# Mutating a nanobody against a YdeI/OmpD-associated protein

The target is a bacterial protein of the YdeI/OmpD-associated family, and the sequence used here may be just one domain of it.

Target sequence: MSADPSGLRRPRHPIPDFVMTALNERGLMKAYKARPAYQQNDYIGWINQAKRQETREKRLRQMLDELEAGGVYMNMKHPASERA

The binder is a nanobody of 120 residues.

Starting sequence: DVQLVESGGGLVQAGGSLGLSCAASGTKFLIVEMGWYRQAPGKQREMVATSYLSGRTEYADSAKGRFTISRDNAKNTVYLQMNSLKPEDTAVYYCNYRVADESDETYDYWGQGTQVTVSS

This is the structural model for those sequences.
């Protein structure tokens, strides 16, 4: 939780071990860290909120696929991460 | 320029319900977060609820189970349904939109605030 006096900060979500392992195995850690903080935090929070393991795995796969493809965030265009 | 229009505040008895809404217009940039914050006299502004692009929501502990955030992306509108209201919920409620420009720089926009007063 943020201690920001203005109340503007959002909770930060550390990378869980299973997500870190998947990022490293697919060589996507650099791509992940290049994403803006709002995307990193939303990806992790989204994956962690899944109650079923099947859903969590699907969400992890989507994040990894979007990082690999570039130019996409949550099925929406993200030009800043497009690959040349 | 982003323009935020809030509505729905007012006076309500403890145990009652109140719905807030906030509509945004005037931006071509992606709205990446929509949320509600509140500030009671003498306190810091605090997050109440936030909706993210993933569809994920987050709530302050004080709001969980009583408040529901929802959004209508077609209208760029965020809602806060507040149930089981307590005098401690009395505050000015602000909507917040965070937008990202094409360079991923984020900018926060705030409504003017709407007073919610819960009488005992």
């Amino acid at each position: 939780m943020s201690a920001d006096p203005s109340g503007l900060r959002r909770p930060r979500h550390p990378i869980p071990d299973f997500v870190m392992t998947a990022l490293n195995e697919r060589g996507l850690m650099k791509a992940y860290k290049a994403r803006p903080a709002y995307q990193q935090n939303d990806y992790i929070g989204w994956i962690n909120q899944a109650k079923r393991q099947e859903t969590r795995e699907k969400r992890l796969r989507q994040m990894l696929d979007e990082l690999e493809a570039g130019g996409v965030y949550m099925n929406m265009k993200h030009p800043a991460s497009e690959r040349a | 320029d982003v323009q935020l229009v809030e509505s729905g505040g007012g006076l309500v008895q403890a145990g009652g319900s109140l719905g807030l809404s906030c509509a945004a217009s005037g931006t071509k940039f992606l709205i990446v977060e929509m949320g509600w914050y509140r500030q009671a006299p003498g306190k810091q502004r605090e997050m109440v609820a936030t909706s993210y692009l993933s569809g994920r929501t987050e709530y302050a502990d004080s709001a969980k189970g009583r408040f529901t955030i929802s959004r209508d992306n077609a209208k760029n509108t965020v809602y806060l349904q507040m149930n089981s209201l307590k005098p401690e919920d009395t505050a000015v409620y602000y909507c917040n939109y965070r937008v990202a420009d094409e360079s991923d720089e984020t900018y926060d926009y705030w409504g003017q605030g709407t007073q919610v007063t819960v009488s005992s």

The site combines a helical stretch of the target, from Tyr38 to Gln49, with loops carrying Leu8, Arg10 and His13 near one end of the chain and Tyr73, Met74, Met76 and His78 near the other. Residues are numbered sequentially along each chain, without an antibody numbering scheme.

All structures, and all verdicts on whether a mutation strengthens, weakens or preserves binding, come from computation rather than measurement. Mutations are always in the binder. Each variant is made from and compared with the parent sequence, meaning the best design so far.

## Glu33Gln

Glu33Gln yields a looser predicted binder. In the parent sequence, Glu33 in CDR1 forms a salt bridge with the target's Arg10. Glutamine keeps the shape but drops the charge, and the variant has no reliably modelled complex, which suggests that the charge matters.

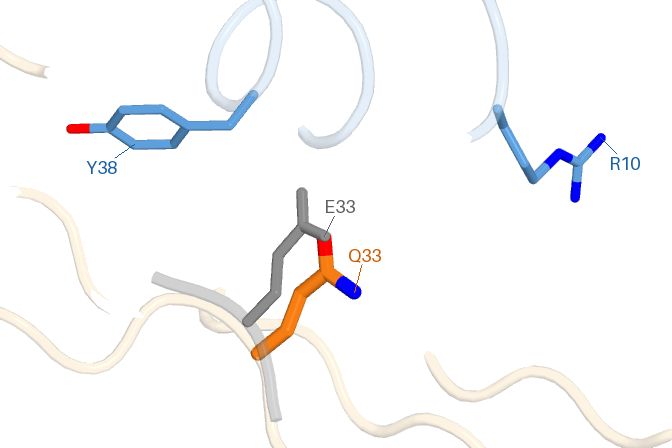
Glu33Gln beside the target's Arg10 and Tyr38, with the old side chain in gray, the new one in orange and target residues in blue. These views use one predicted model apiece and draw its polar contacts as dashes; the text counts only contacts that most of the models share.

## Ser54Val and Arg56Pro

With Ser54Val and Arg56Pro, predicted binding deteriorates sharply. Both parent residues, in CDR2, engage the target's Asp42, Ser54 through hydrogen bonds and Arg56 through a salt bridge. Valine lacks the hydroxyl, while proline lacks the charge and restricts the backbone. No dependable binding geometry emerges, and either mutation could be responsible.

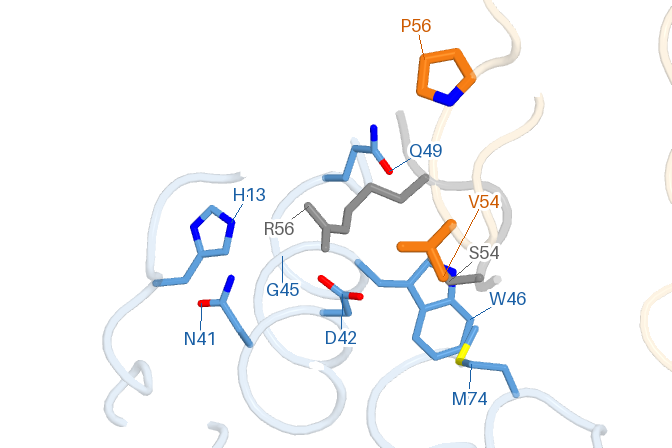
Ser54Val and Arg56Pro near the target's His13, Asp42, Trp46 and Gln49.

## Asn96Asp

Following Asn96Asp, the binder is expected to hold the target about as tightly as before. This CDR3 position trades a hydrogen bond to the target's Arg10 for a salt bridge. However, the binder shifts: Glu33 gains a hydrogen bond to the target's Asn41, while Ser54 loses its backbone bond to Asp42 and Leu53 leaves Tyr73. Gains and losses may cancel, and the parent sequence stays.

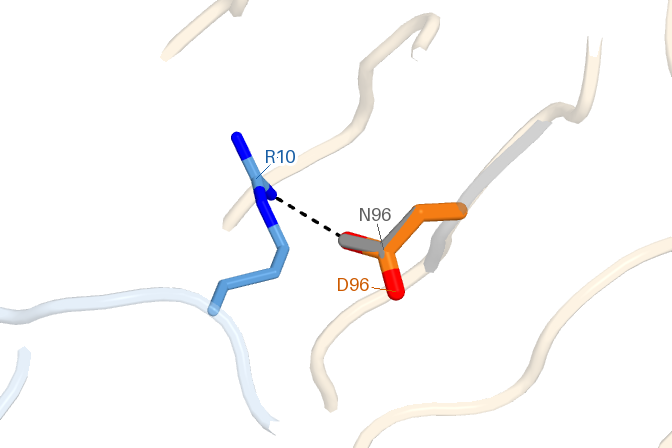
Asn96Asp beside the target's Arg10, with the old binder laid onto the new pose.

## Asp104His

Asp104His gives a weaker predicted binder. Asp104 in CDR3 hydrogen-bonds to the target's Tyr38 and His78 and rests against Pro36. A larger, mostly neutral ring probably cannot reproduce the carboxylate's bonds, although the variant's placement is too uncertain to show this.

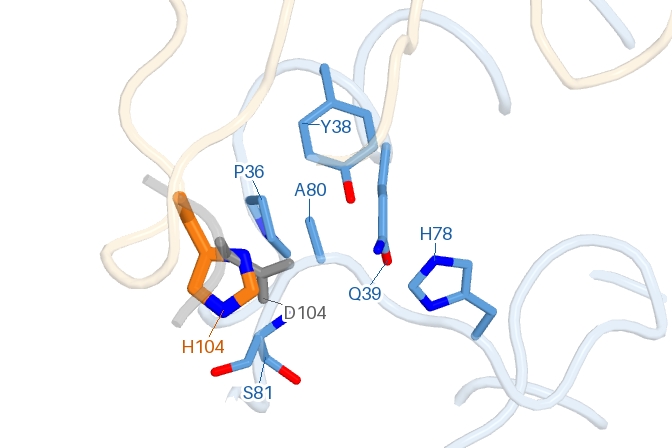
Asp104His among the target's Pro36, Tyr38 and His78.

## Glu33Leu and Asp104Phe

Computed binding falls steeply with Glu33Leu and Asp104Phe, and no clear arrangement is found. Hydrophobic side chains can supply neither the salt bridge to the target's Arg10 nor the hydrogen bonds to Tyr38 and His78. The loss fits the single mutations at these positions but cannot be divided between them.

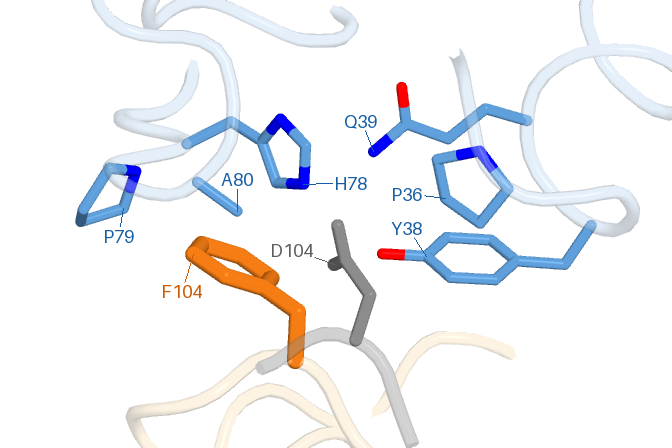
Asp104Phe near the target's Pro36, Tyr38 and His78, with the variant laid onto the earlier pose.

## Arg56Asp

After Arg56Asp, the binder is predicted to bind less tightly. Besides pairing with the target's Asp42, Arg56 hydrogen-bonds to His13 and lies along Gly45 and Gln49. Aspartate is likely too short to cover that surface and may repel Asp42. The variant settles into no trustworthy pose.

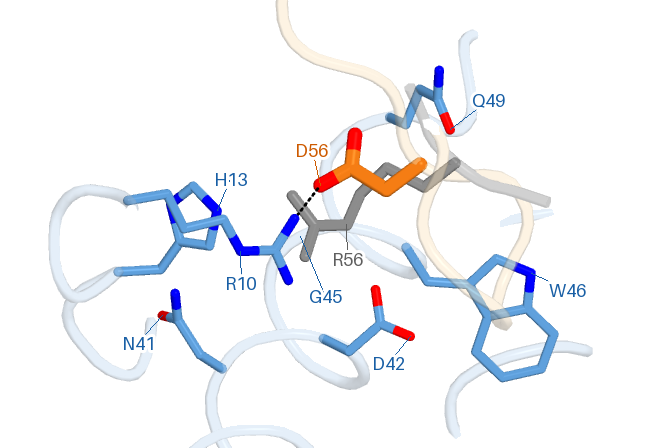
Arg56Asp near the target's His13, Asp42, Gly45 and Gln49.

## Leu53Ile and Glu58Arg

Leu53Ile and Glu58Arg together yield a looser modelled binder, which docks differently. CDR2 position 53 moves from the target's Tyr73 and Met76 to Tyr38. Position 58 gives up Pro11 and its hydrogen bond to His13, touching Gln49 instead. The charge reversal may drive the move, but this variant alone cannot separate the mutations.

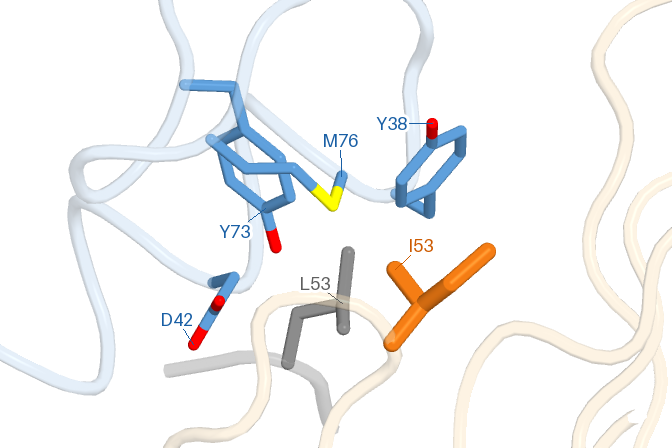
Leu53Ile with the target's Tyr38, Asp42, Tyr73 and Met76.

## Glu33Trp and Thr57Asn

Predicted binding declines with Glu33Trp and Thr57Asn. Tryptophan still lies against the target's Arg10 but cannot form the salt bridge. The binder's Asn96 also loses its hydrogen bond to Arg10, and Trp110 leaves the target's Leu8. Position 57 keeps its backbone hydrogen bond to the target's Gln49, making position 33 the likelier cause.

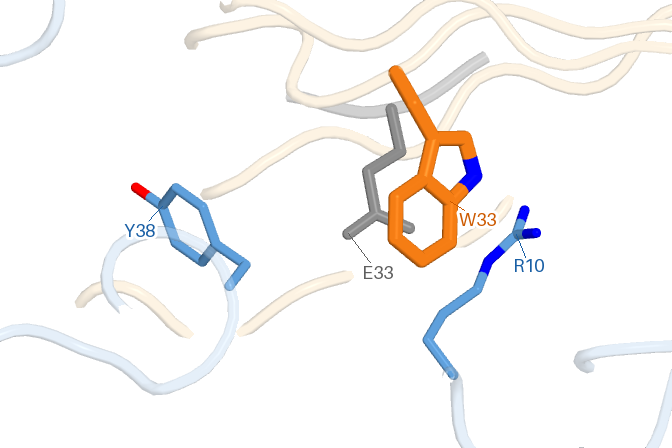
Glu33Trp beside the target's Arg10 and Tyr38.

## Ser54Trp

Following Ser54Trp, the binder is expected to bind far less tightly. Serine fits against the target's Trp46 and Met74 while hydrogen-bonding to Asp42. The variant cannot be placed with confidence, plausibly because the indole overfills this space and removes the hydroxyl.

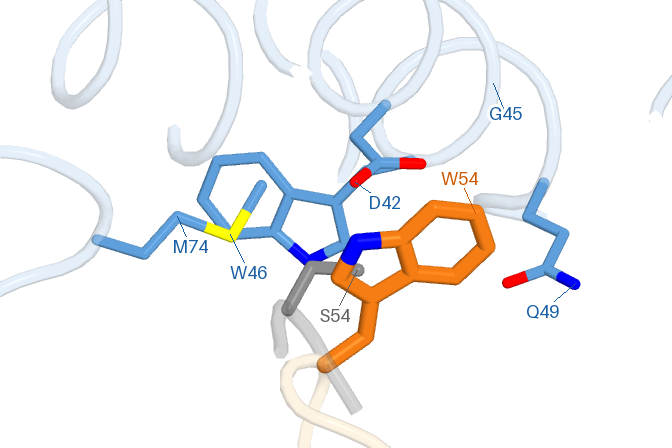
Ser54Trp among the target's Asp42, Trp46 and Met74.

## Arg98Asp and Thr106Leu

Arg98Asp and Thr106Leu, both in CDR3, produce a much weaker predicted binder with no well-defined complex. Arg98 sits close to the target's Arg10, like charge against like, so aspartate looks attractive on paper. Thr106 touches the target's Tyr38, where leucine may be too large. Either mutation could account for the loss.

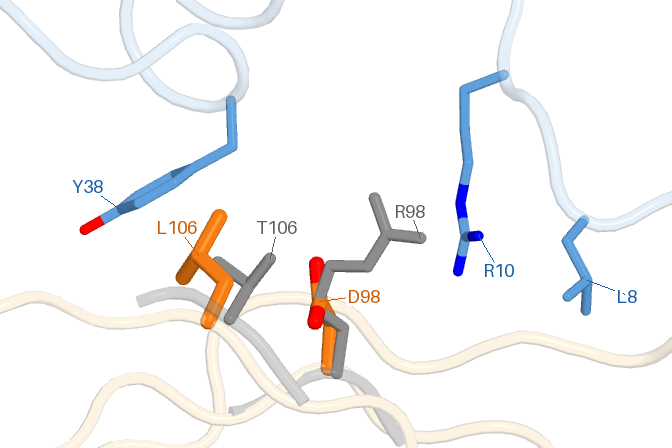
Arg98Asp and Thr106Leu near the target's Leu8, Arg10 and Tyr38, with the variant laid onto the earlier pose.

## Thr106Tyr

With Thr106Tyr, computed binding drops markedly, and the binder's position becomes uncertain. A ring might seem a good partner for the target's Tyr38, but the binder's Val32, Ala100 and Asp104 already surround that residue. Limited room at position 106 would fit both this result and the leucine variant.

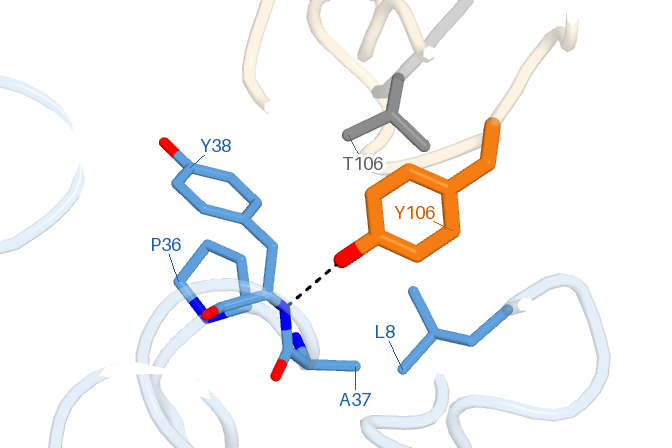
Thr106Tyr near the target's Pro36, Ala37 and Tyr38.

## Tyr52Arg

After Tyr52Arg, the predicted hold on the target is much weaker. Tyr52 in CDR2 lies against the target's Asp42. Arginine could in principle pair with that acid, but no convincing complex results. Losing the flat ring, or bringing positive charge near the target's Arg10, may be the reason.

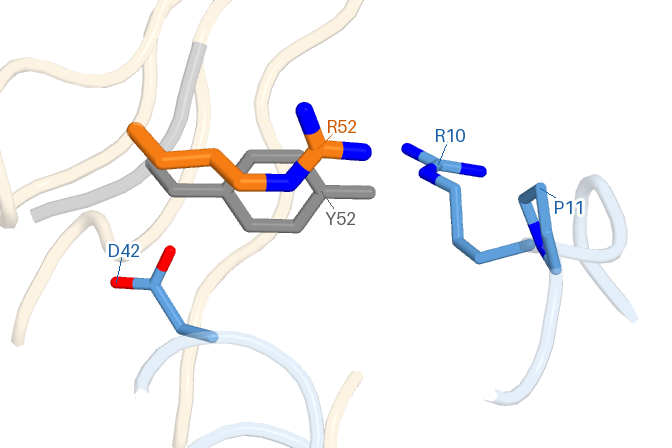
Tyr52Arg with the target's Arg10, Pro11 and Asp42.

## Val32Ile and Glu58Leu

Val32Ile and Glu58Leu yield a binder predicted to be about equivalent to the parent sequence, which is retained. Ile32 in CDR1 touches the target's Tyr38 as valine does, and the binder's Asp104 gains nonpolar contact with that ring. Leu58 loses the target's Pro11 and His13 and finds no lasting partner, so the glutamate's hydrogen bond appears dispensable here.

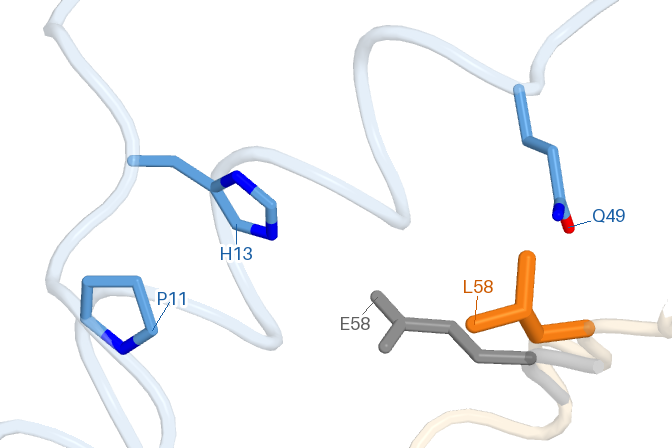
Glu58Leu near the target's Pro11, His13 and Gln49.

## Val32Leu and Thr50Ser

Modelled binding deteriorates greatly with Val32Leu and Thr50Ser, leaving no reliable pose. Val32 meets the target's Tyr38, whereas Thr50 in CDR2 only grazes Arg10. Since isoleucine is tolerated at position 32, branching near the backbone may matter there, though an effect of Thr50Ser cannot be excluded.

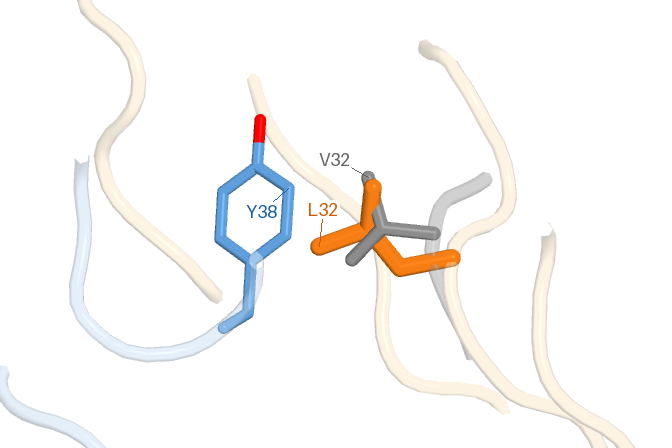
Val32Leu beside the target's Tyr38.

## Leu53Ile

Following Leu53Ile alone, the binder is predicted to bind more tightly. Isoleucine keeps the target's Tyr73 and Met76 and adds Met74, suggesting that its shape suits this hydrophobic patch better, although the binder's Glu33 loses some close contact with Arg10. The earlier decline with this mutation therefore points to Glu58Arg, or to the combination. This variant becomes the parent sequence.

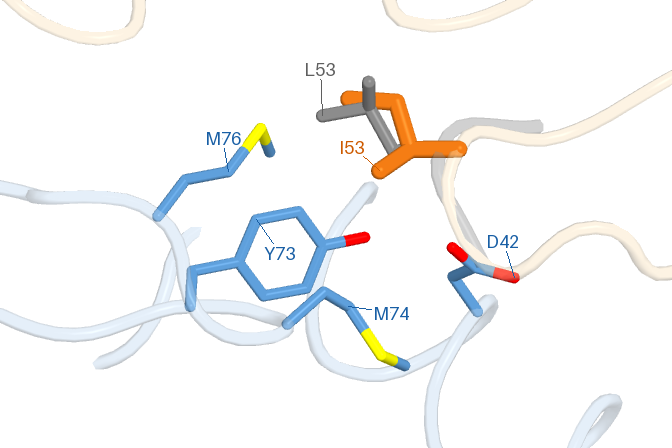
Leu53Ile among the target's Asp42, Tyr73, Met74 and Met76.

## Arg56Tyr and Glu102Ser

Arg56Tyr and Glu102Ser yield a tighter predicted binder. In the current parent sequence, Arg56 pairs with the target's Asp42 and hydrogen-bonds to the backbone of Asn41. Tyrosine gives these up, hydrogen-bonds to His13, and covers Trp46 as well as Gly45 and Gln49. Elsewhere, the binder's Glu33, Tyr37 and Tyr52 gain contacts with Tyr38, Arg10 and Asn41, respectively.

Position 102 in CDR3 has no persistent target contact before or after. The ring is thus the likelier contributor, though neither mutation is tested alone. Both are carried forward.

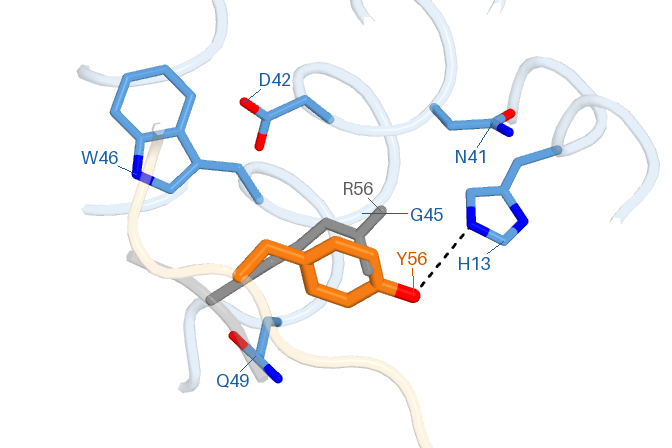
Arg56Tyr with the target's His13, Asp42, Gly45, Trp46 and Gln49.

## Arg98Leu

With Arg98Leu, predicted binding improves. Leucine removes the positive charge beside the target's Arg10 and rests against that side chain, although the framework residue Tyr37 loses its hydrogen bond to it. Relief of repulsion plus nonpolar contact is a plausible explanation. Aspartate also removes the positive charge, but it offers little nonpolar surface and is only tested alongside Thr106Leu. Leu98 joins the parent sequence.

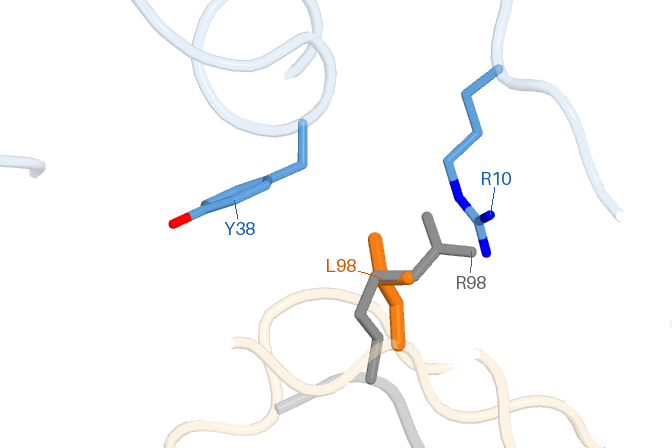
Arg98Leu beside the target's Arg10 and Tyr38.

## Tyr109Asp

After Tyr109Asp, the binder is expected to bind less tightly. Tyr109 in CDR3 lies against Ser2 and Ala3 at the target's N-terminus, and the short, charged aspartate keeps neither contact. The binder's Glu33 also leaves the target's Tyr38, and Asp104 leaves Ala80, so the ring may help steady the wider interface.

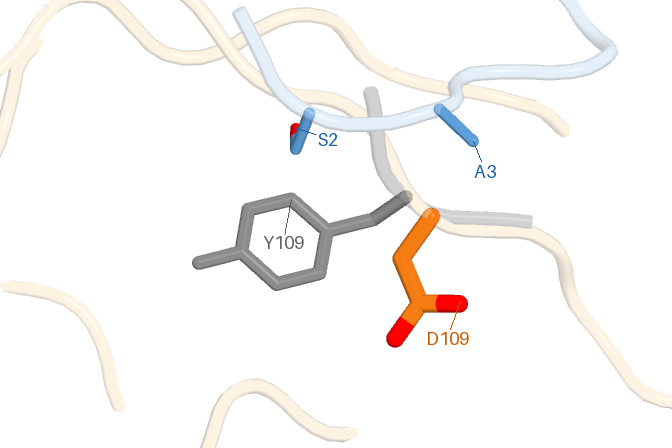
Tyr109Asp near the target's Ser2 and Ala3.

## Glu33Ser and Ser54Thr

Glu33Ser and Ser54Thr give a far looser predicted binder. Ser33 scarcely reaches the target's Arg10, and the salt bridge is gone. Thr54 still touches the target's Asp42, Trp46 and Met74, but exchanges its hydrogen bonds to Asp42 for a backbone bond to Trp46. The binder's Ile53 loses Met74 and its backbone bond to Asp42, and Tyr52 loses Asn41. The added methyl may displace CDR2, but the two mutations cannot be weighed separately.

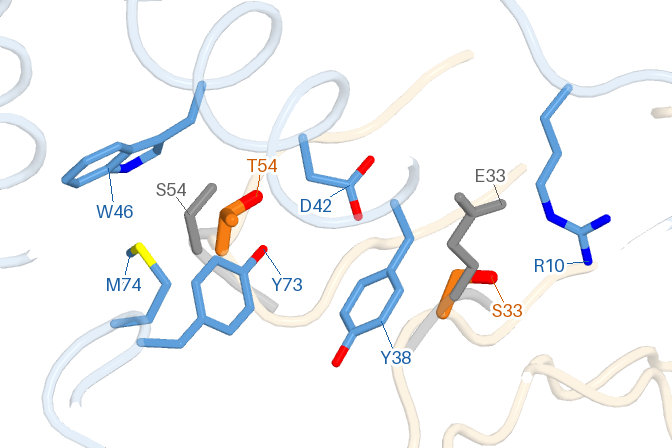
Glu33Ser and Ser54Thr with the target's Arg10, Tyr38, Asp42, Trp46 and Met74.

## The final design

The best design carries Leu53Ile, Arg56Tyr, Arg98Leu and Glu102Ser. It is predicted to bind far better than the starting sequence, with a confidently modelled interface.

Final sequence: DVQLVESGGGLVQAGGSLGLSCAASGTKFLIVEMGWYRQAPGKQREMVATSYISGYTEYADSAKGRFTISRDNAKNTVYLQMNSLKPEDTAVYYCNYLVADSSDETYDYWGQGTQVTVSS

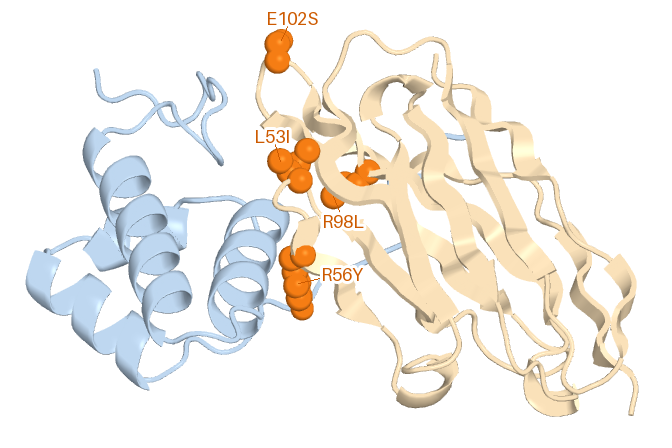
The whole final complex, with the target in pale blue, the binder in pale orange and side chains that differ from the start as orange spheres.

## What this target wants from a binder

Around the target's Arg10, the predictions favor glutamate at binder position 33 and leucine at 98. Asn96 adds a hydrogen bond and Asp108 a salt bridge in the final model, but a further acid at 96 brings no net gain.

Along the target's helix and neighboring hydrophobic patch, they favor a closely fitted CDR2: tyrosine at 52 against Asp42, isoleucine at 53 against Tyr73, Met74 and Met76, and a small serine at 54 bonding to Asp42. At 56, a tyrosine spanning His13, Trp46 and Gln49 appears preferable to the original salt bridge.

Around the target's Tyr38, they favor compact side chains: valine or isoleucine at 32, threonine at 106, and aspartate at 104, which also bonds to His78. Tyrosine at 109 covers the target's N-terminus.

The predictions argue against removing the acids at 33 and 104, enlarging 54 or 106, placing aspartate at 56 or 109, and introducing arginine at 52 or, less certainly, 58.